# A nanobody against an ERCC4 domain-containing protein

The target is an ERCC4 domain-containing protein from the TACK group of archaea, and the sequence here may cover just one domain. The site consists mostly of strand residues, with contributions from loops and helices.

Target sequence: MREPLVVEVLADDREESGGVIEELRRLGATVYIRRLELGDYVVSEDVVVERKTANDFIASIIDRRLFEQARSLLRAFERVIMVVEGDLWSALRWRGVTYKHVLGALSSLALMGVSVVPTSGPRETAYLVYNLARKLQVDEGKRVRVSPTKLRMAKGGKTVREAQLNVIASIPGISYELAERILEHFGTPRRFFAAHPHELRKVRGLGEKRVRKIIEVLDTNCRTGGGARADLSDYLGEGSKTNSQ

Starting nanobody: QVQLQESGGGLVQAGGSLRLSCAASGRNSSLFAMGWFRKAPGKEREFVAAIILRYDVTYYADSVKGRFAFSRDNAKNTVYLQMNSLKPEDTAVYYCVASKTWVHLSGARGEFDYWGQGTQVTVSS

All structures and effects on binding described here are computed predictions, not measurements. Numbering runs sequentially along each chain and follows no antibody scheme.

Initially, the binder's CDR2 lies against target Leu10, Tyr32 and Arg34, CDR1 meets target Glu45, and CDR3 reaches target Glu8, Glu45 and Gln137, among others. Each step modifies the incumbent, the best design so far, and is compared with it.

## CDR3 beside target Glu8

Step 1 changes binder Val57 to Glu in CDR2 and Ser106 to Arg in CDR3, and predicted binding is sharply reduced. In the incumbent, Val57 rests on target Tyr32, while Ser106 hydrogen-bonds to target Glu8 through both backbone and side chain. The variant cannot be placed reliably. A charge against the aromatic ring or a long side chain replacing serine could be responsible, and both changes are dropped.

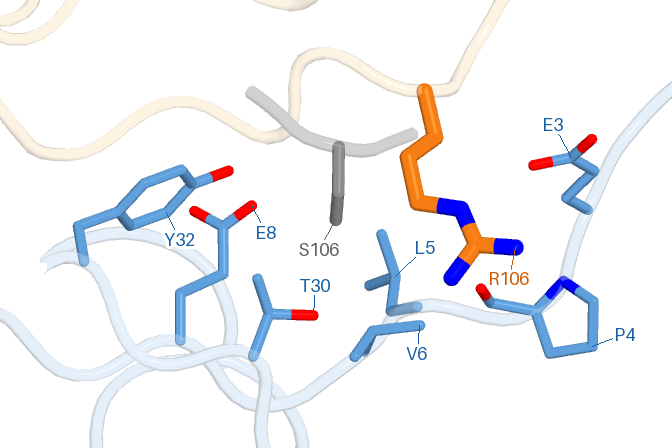
Ser106 to Arg laid onto the earlier pose, with the old side chain gray, the new one orange and target residues, including Glu8, Thr30 and Tyr32, blue. Each close-up shows one of several predicted models, with close polar atoms joined by dashes; a bond that most other predictions lack is treated as absent in the text.

Step 2, binder Leu105 to Ala with Ser106 to Lys, is strongly disfavored by the calculation. Both original residues form backbone hydrogen bonds to target Glu8, and Leu105 also leans on target Tyr32. No dependable pose emerges. Alanine may sacrifice packing, or lysine may fit poorly despite the nearby acid. Neither is kept.

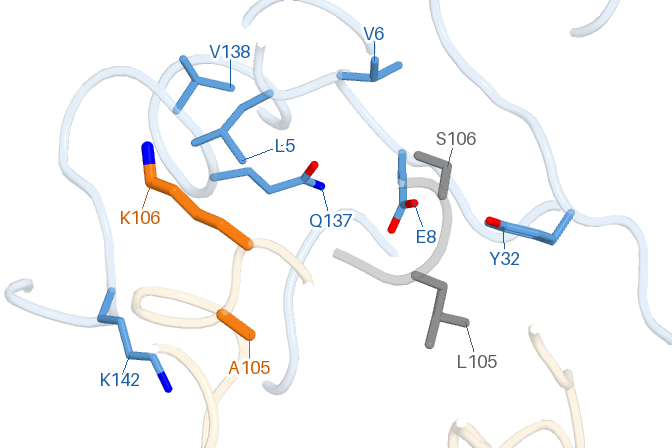
Leu105 to Ala and Ser106 to Lys laid onto the earlier pose, near target Glu8 and Tyr32.

Step 3 changes binder Ser106 to Thr alone, leaving predicted binding essentially unchanged. Threonine retains a hydroxyl, preserves the bonds to target Glu8 and adds contact with target Thr30. That extra packing brings no evident gain, so serine stays.

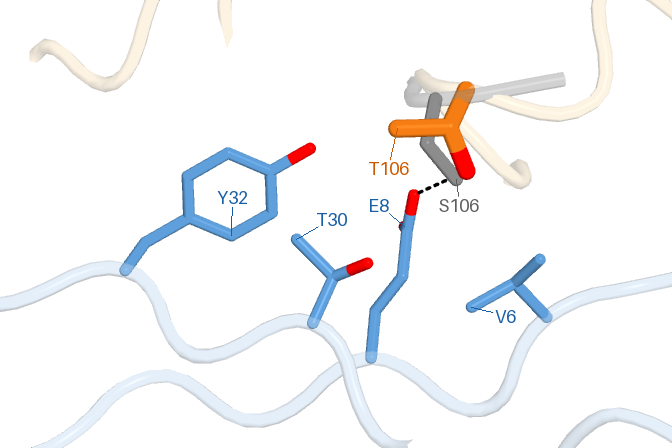
Ser106 to Thr beside target Glu8, Thr30 and Tyr32.

## The loops facing target Glu45 and Arg34

In step 4, binder Phe32 to Leu in CDR1 accompanies Asp113 to Asn in CDR3, and the modelled interface deteriorates greatly. Phe32 lies against target Glu45 in the incumbent, whereas Asp113 has no consistent target partner. The variant's placement is uncertain. Losing the ring may matter, but removing the charge could also disturb CDR3 indirectly. The incumbent stands.

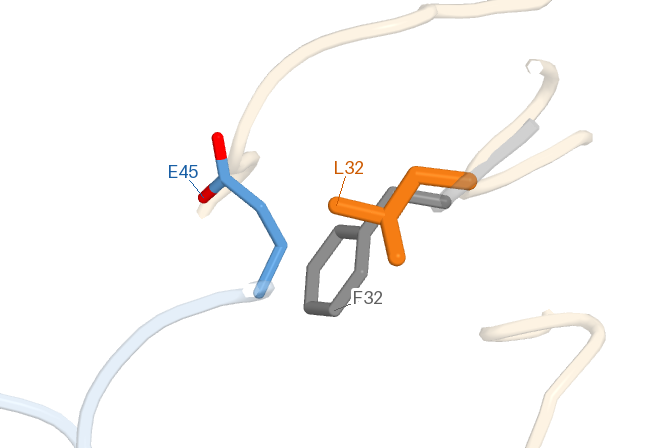
Phe32 to Leu next to target Glu45.

Step 5 combines binder Asp56 to Glu in CDR2 with Trp102 to Thr in CDR3 and is predicted to bind far more weakly. Asp56 makes a backbone hydrogen bond to target Arg34. Trp102 spreads across target Glu8, Leu10, Val43, Ser44 and Gln137, with a backbone bond to Glu45. Threonine could hardly cover that surface, a plausible but unisolated reason why no convincing pose results. Both changes are discarded.

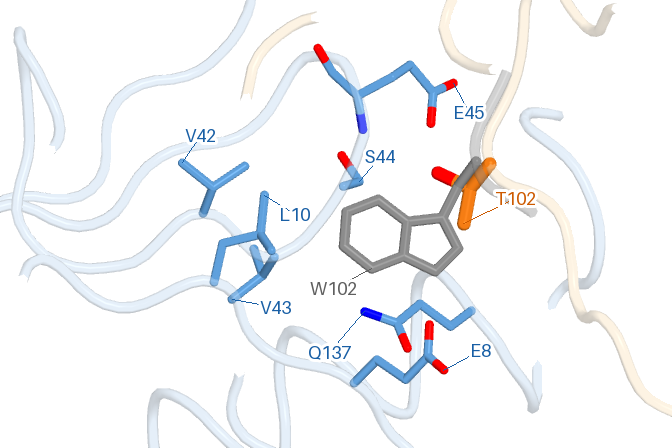
Trp102 to Thr laid onto the earlier pose, among target Glu8, Leu10, Val43 and Glu45.

Step 6 brings binder Asp56 to Lys and, in CDR3, Val103 to Ile, with about the same predicted binding. Lys56 gives up the backbone bond and only grazes target Arg34, while Ile103, like valine, just brushes target Glu8. Binder Arg109 also ceases to sit near the like charge of target Arg2. Small losses and gains may cancel, and the pair is not adopted.

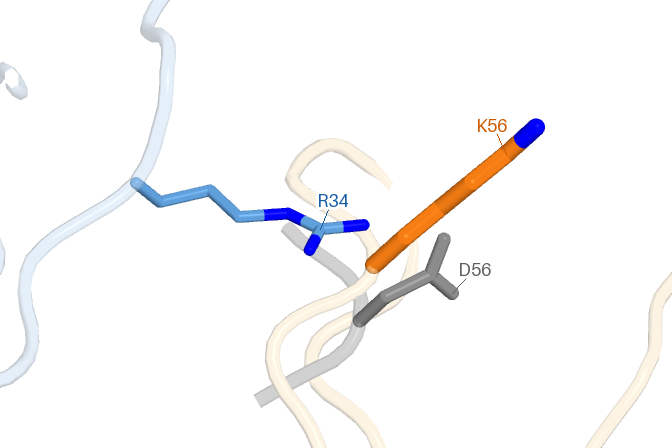
Asp56 to Lys beside target Arg34.

## CDR3 along target Val6 and Glu8

Step 7, binder Ser106 to His, makes no appreciable difference to predicted binding. The backbone bond to target Glu8 survives while the side-chain bond disappears, suggesting that the hydroxyl is dispensable and some extra bulk fits. Serine remains in the incumbent.

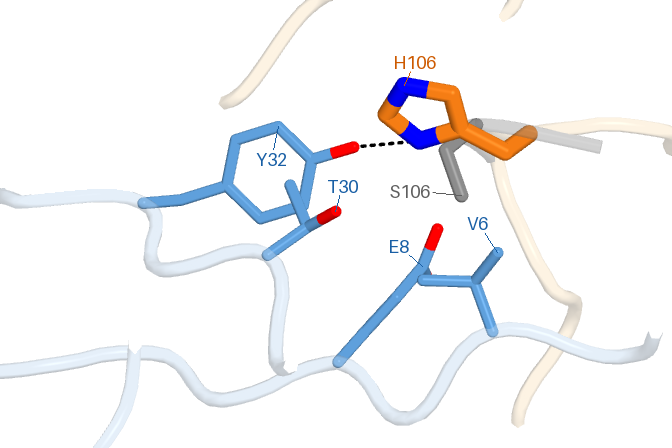
Ser106 to His near target Val6, Glu8 and Thr30.

Step 8 changes binder His104 to Trp and is predicted to diminish binding severely. Histidine sits against target Leu5, Glu8 and Gln137 and hydrogen-bonds to the backbone of Val6. The larger indole probably cannot fit among them, although there is no trustworthy pose to confirm this. The change is rejected.

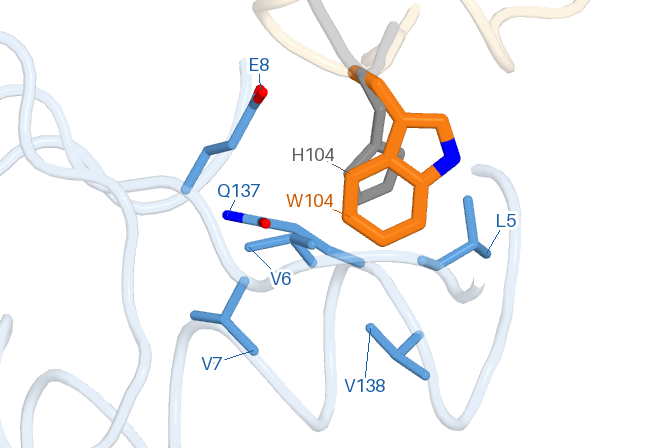
His104 to Trp laid onto the earlier pose, among target Leu5, Val6, Glu8 and Gln137.

## The rim of the interface

With binder Thr58 to Val in CDR2 and Phe112 to Trp in CDR3, step 9 leaves predicted binding about level. Position 58 goes from no lasting contact to a glancing one with target Arg34, and position 112 loses its faint contact with target Lys142. Binder Tyr55 also loses its backbone bond to target Arg34. Both changed positions seem peripheral, and neither change is carried forward.

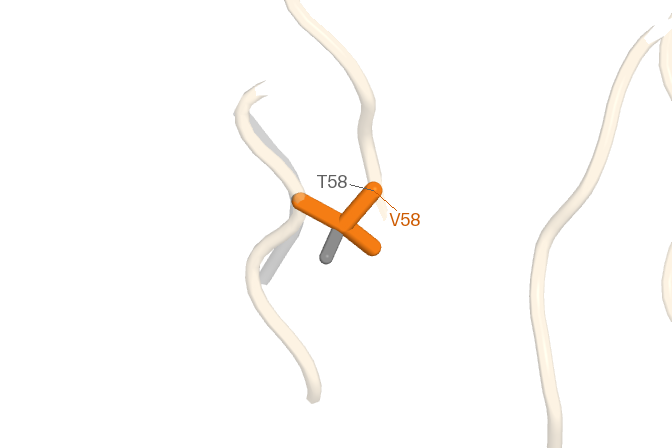
Thr58 to Val, with no target residue close enough to be drawn.

## Central CDR3 and the CDR2 face near target Tyr32

Step 10 pairs binder Thr101 to Gly with Trp102 to Phe, which the calculation heavily disfavors. Thr101 ordinarily touches target Glu45, next to the broad footprint of Trp102, and the variant finds no reliable pose. Glycine may loosen the loop, while phenylalanine offers less surface than tryptophan and lacks its ring NH. Their effects cannot be separated, and the incumbent stays.

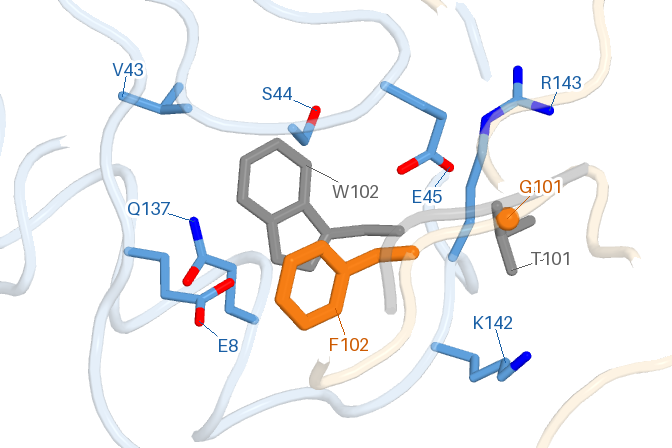
Thr101 to Gly and Trp102 to Phe laid onto the earlier pose, near target Glu8, Glu45 and Gln137.

Step 11 pairs binder Val103 to Ile with His104 to Pro, and predicted binding is improved. Ile103 still only skims target Glu8. Pro104 nestles against target Val6 and Glu8, giving up histidine's hydrogen bond and its contacts with target Leu5 and Gln137. Binder Trp102 gains a hydrogen bond to target Glu8 and contact with Val42. Meanwhile, binder Leu105 leaves target Tyr32, and binder Arg109 is no longer close to target Arg2.

Proline restricts the backbone and may hold the loop in a shape that seats Trp102 better. Ile103 also appears in the neutral step 6, but neither change is tested alone. Both enter the new incumbent.

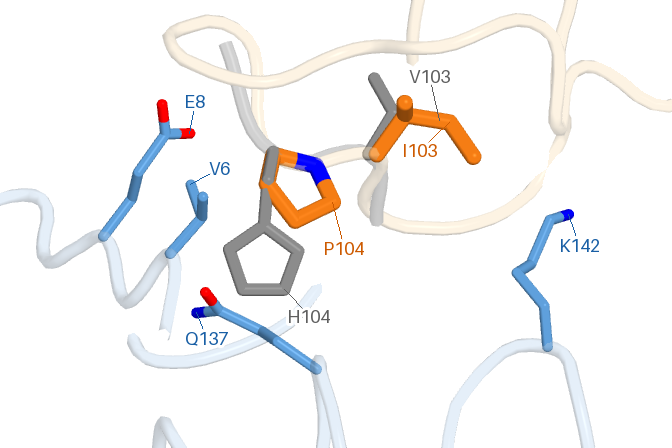
Val103 to Ile and His104 to Pro, with the old binder laid onto the new pose, near target Val6, Glu8 and Gln137.

Step 12 introduces binder Ile52 to Met in CDR2 and Thr101 to Lys, and the result is predicted to bind more tightly. Ile52, initially against target Leu10, has no stable contact in the incumbent, whereas the longer, flexible methionine reaches target Tyr32. Lys101 lies against target Glu45 as threonine does and may add electrostatic attraction, though no salt bridge is seen. Binder Ser106 gains packing and a hydrogen bond with target Thr30. Either change could account for the gain, and both are kept.

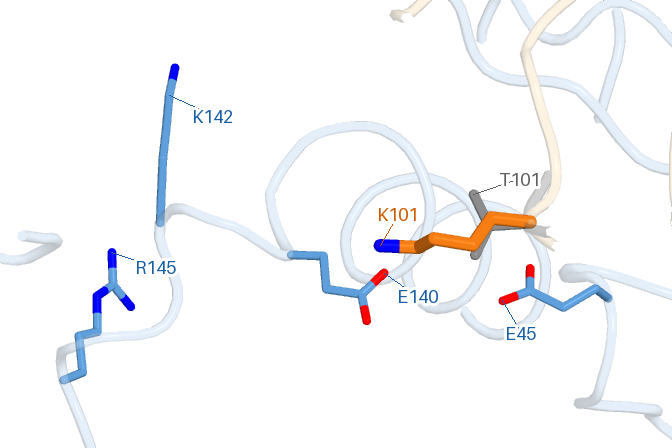
Thr101 to Lys with target Glu45, Glu140, Lys142 and Arg145.

In step 13, binder Leu105 to Phe is the sole change, and the modelled interface improves. The position keeps its backbone bond to target Glu8 and gains no partner, so its own contacts do not explain the result. Nearby, binder Trp102 picks up target Val9 and Leu10, and binder Pro104 reaches target Gln137, while binder Ser106 loses its packing against target Thr30. The ring may act by adjusting how the loop sits. Phe105 joins the incumbent.

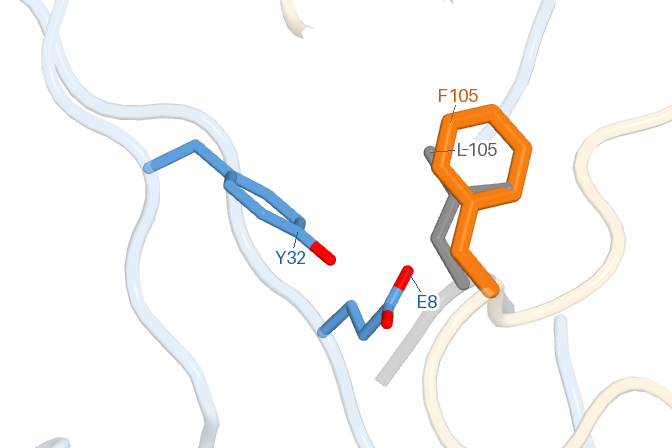
Leu105 to Phe, with the old binder laid onto the new pose, beside target Glu8 and Tyr32.

Step 14 changes binder Tyr59 to Ile in CDR2 and Pro104 to His, and predicted binding is greatly reduced. Tyr59 rests against target Tyr32, which isoleucine scarcely reaches. His104 trades proline's contacts with target Val6 and Glu8 for contact with Leu5 and a hydrogen bond to the Gln137 backbone. Binder Trp102 loses target Val9 and Leu10 and gains packing against Glu45. Lost aromatic contact, a shifted CDR3 or both could be the cause, and neither change is retained.

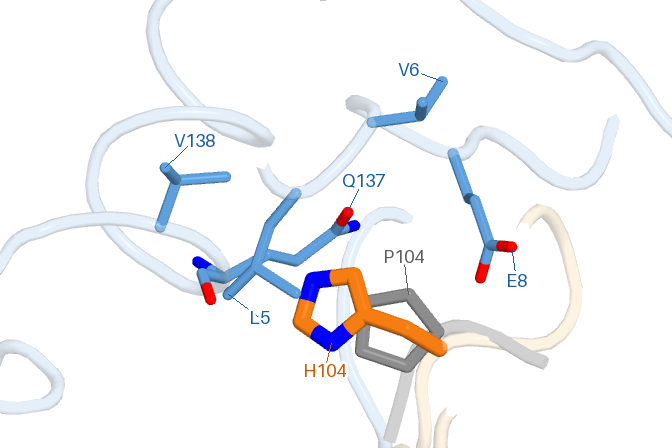
Pro104 to His among target Leu5, Val6, Glu8 and Gln137.

## The whole interface

The best design is the incumbent from step 13, carrying Ile52 to Met, Thr101 to Lys, Val103 to Ile, His104 to Pro and Leu105 to Phe. It is predicted to bind far more tightly than the starting nanobody, and its interface is modelled with confidence.

Final nanobody: QVQLQESGGGLVQAGGSLRLSCAASGRNSSLFAMGWFRKAPGKEREFVAAIMLRYDVTYYADSVKGRFAFSRDNAKNTVYLQMNSLKPEDTAVYYCVASKKWIPFSGARGEFDYWGQGTQVTVSS

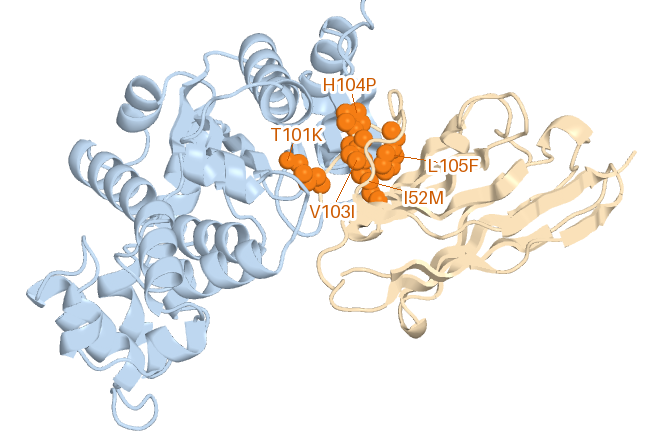
The final complex, with the target pale blue, the binder pale orange and side chains that differ from the start as orange spheres.

The predictions favor a CDR3 that lays a large aromatic side chain, Trp102, across target Glu8 to Leu10 and Val42 to Ser44, while binder positions 105 and 106 form backbone hydrogen bonds to target Glu8. Phenylalanine is preferred to leucine at 105, the only gain traced to a single change. Serine, threonine and histidine serve about equally at 106. Paired changes support a compact, rigid proline at 104, lysine at 101 beside target Glu45, and methionine at 52, which joins binder Val57 and Tyr59 in hydrophobic packing around target Tyr32.

The calculation argues most directly against tryptophan at binder position 104. It also disfavors combinations that shrink binder Trp102, Phe32 or Tyr59, put arginine or lysine at 106, or return 104 to histidine. Their companion changes, including Glu57, Gly101 and Ala105, may share the blame, so these are cautions about pairs rather than verdicts on single residues.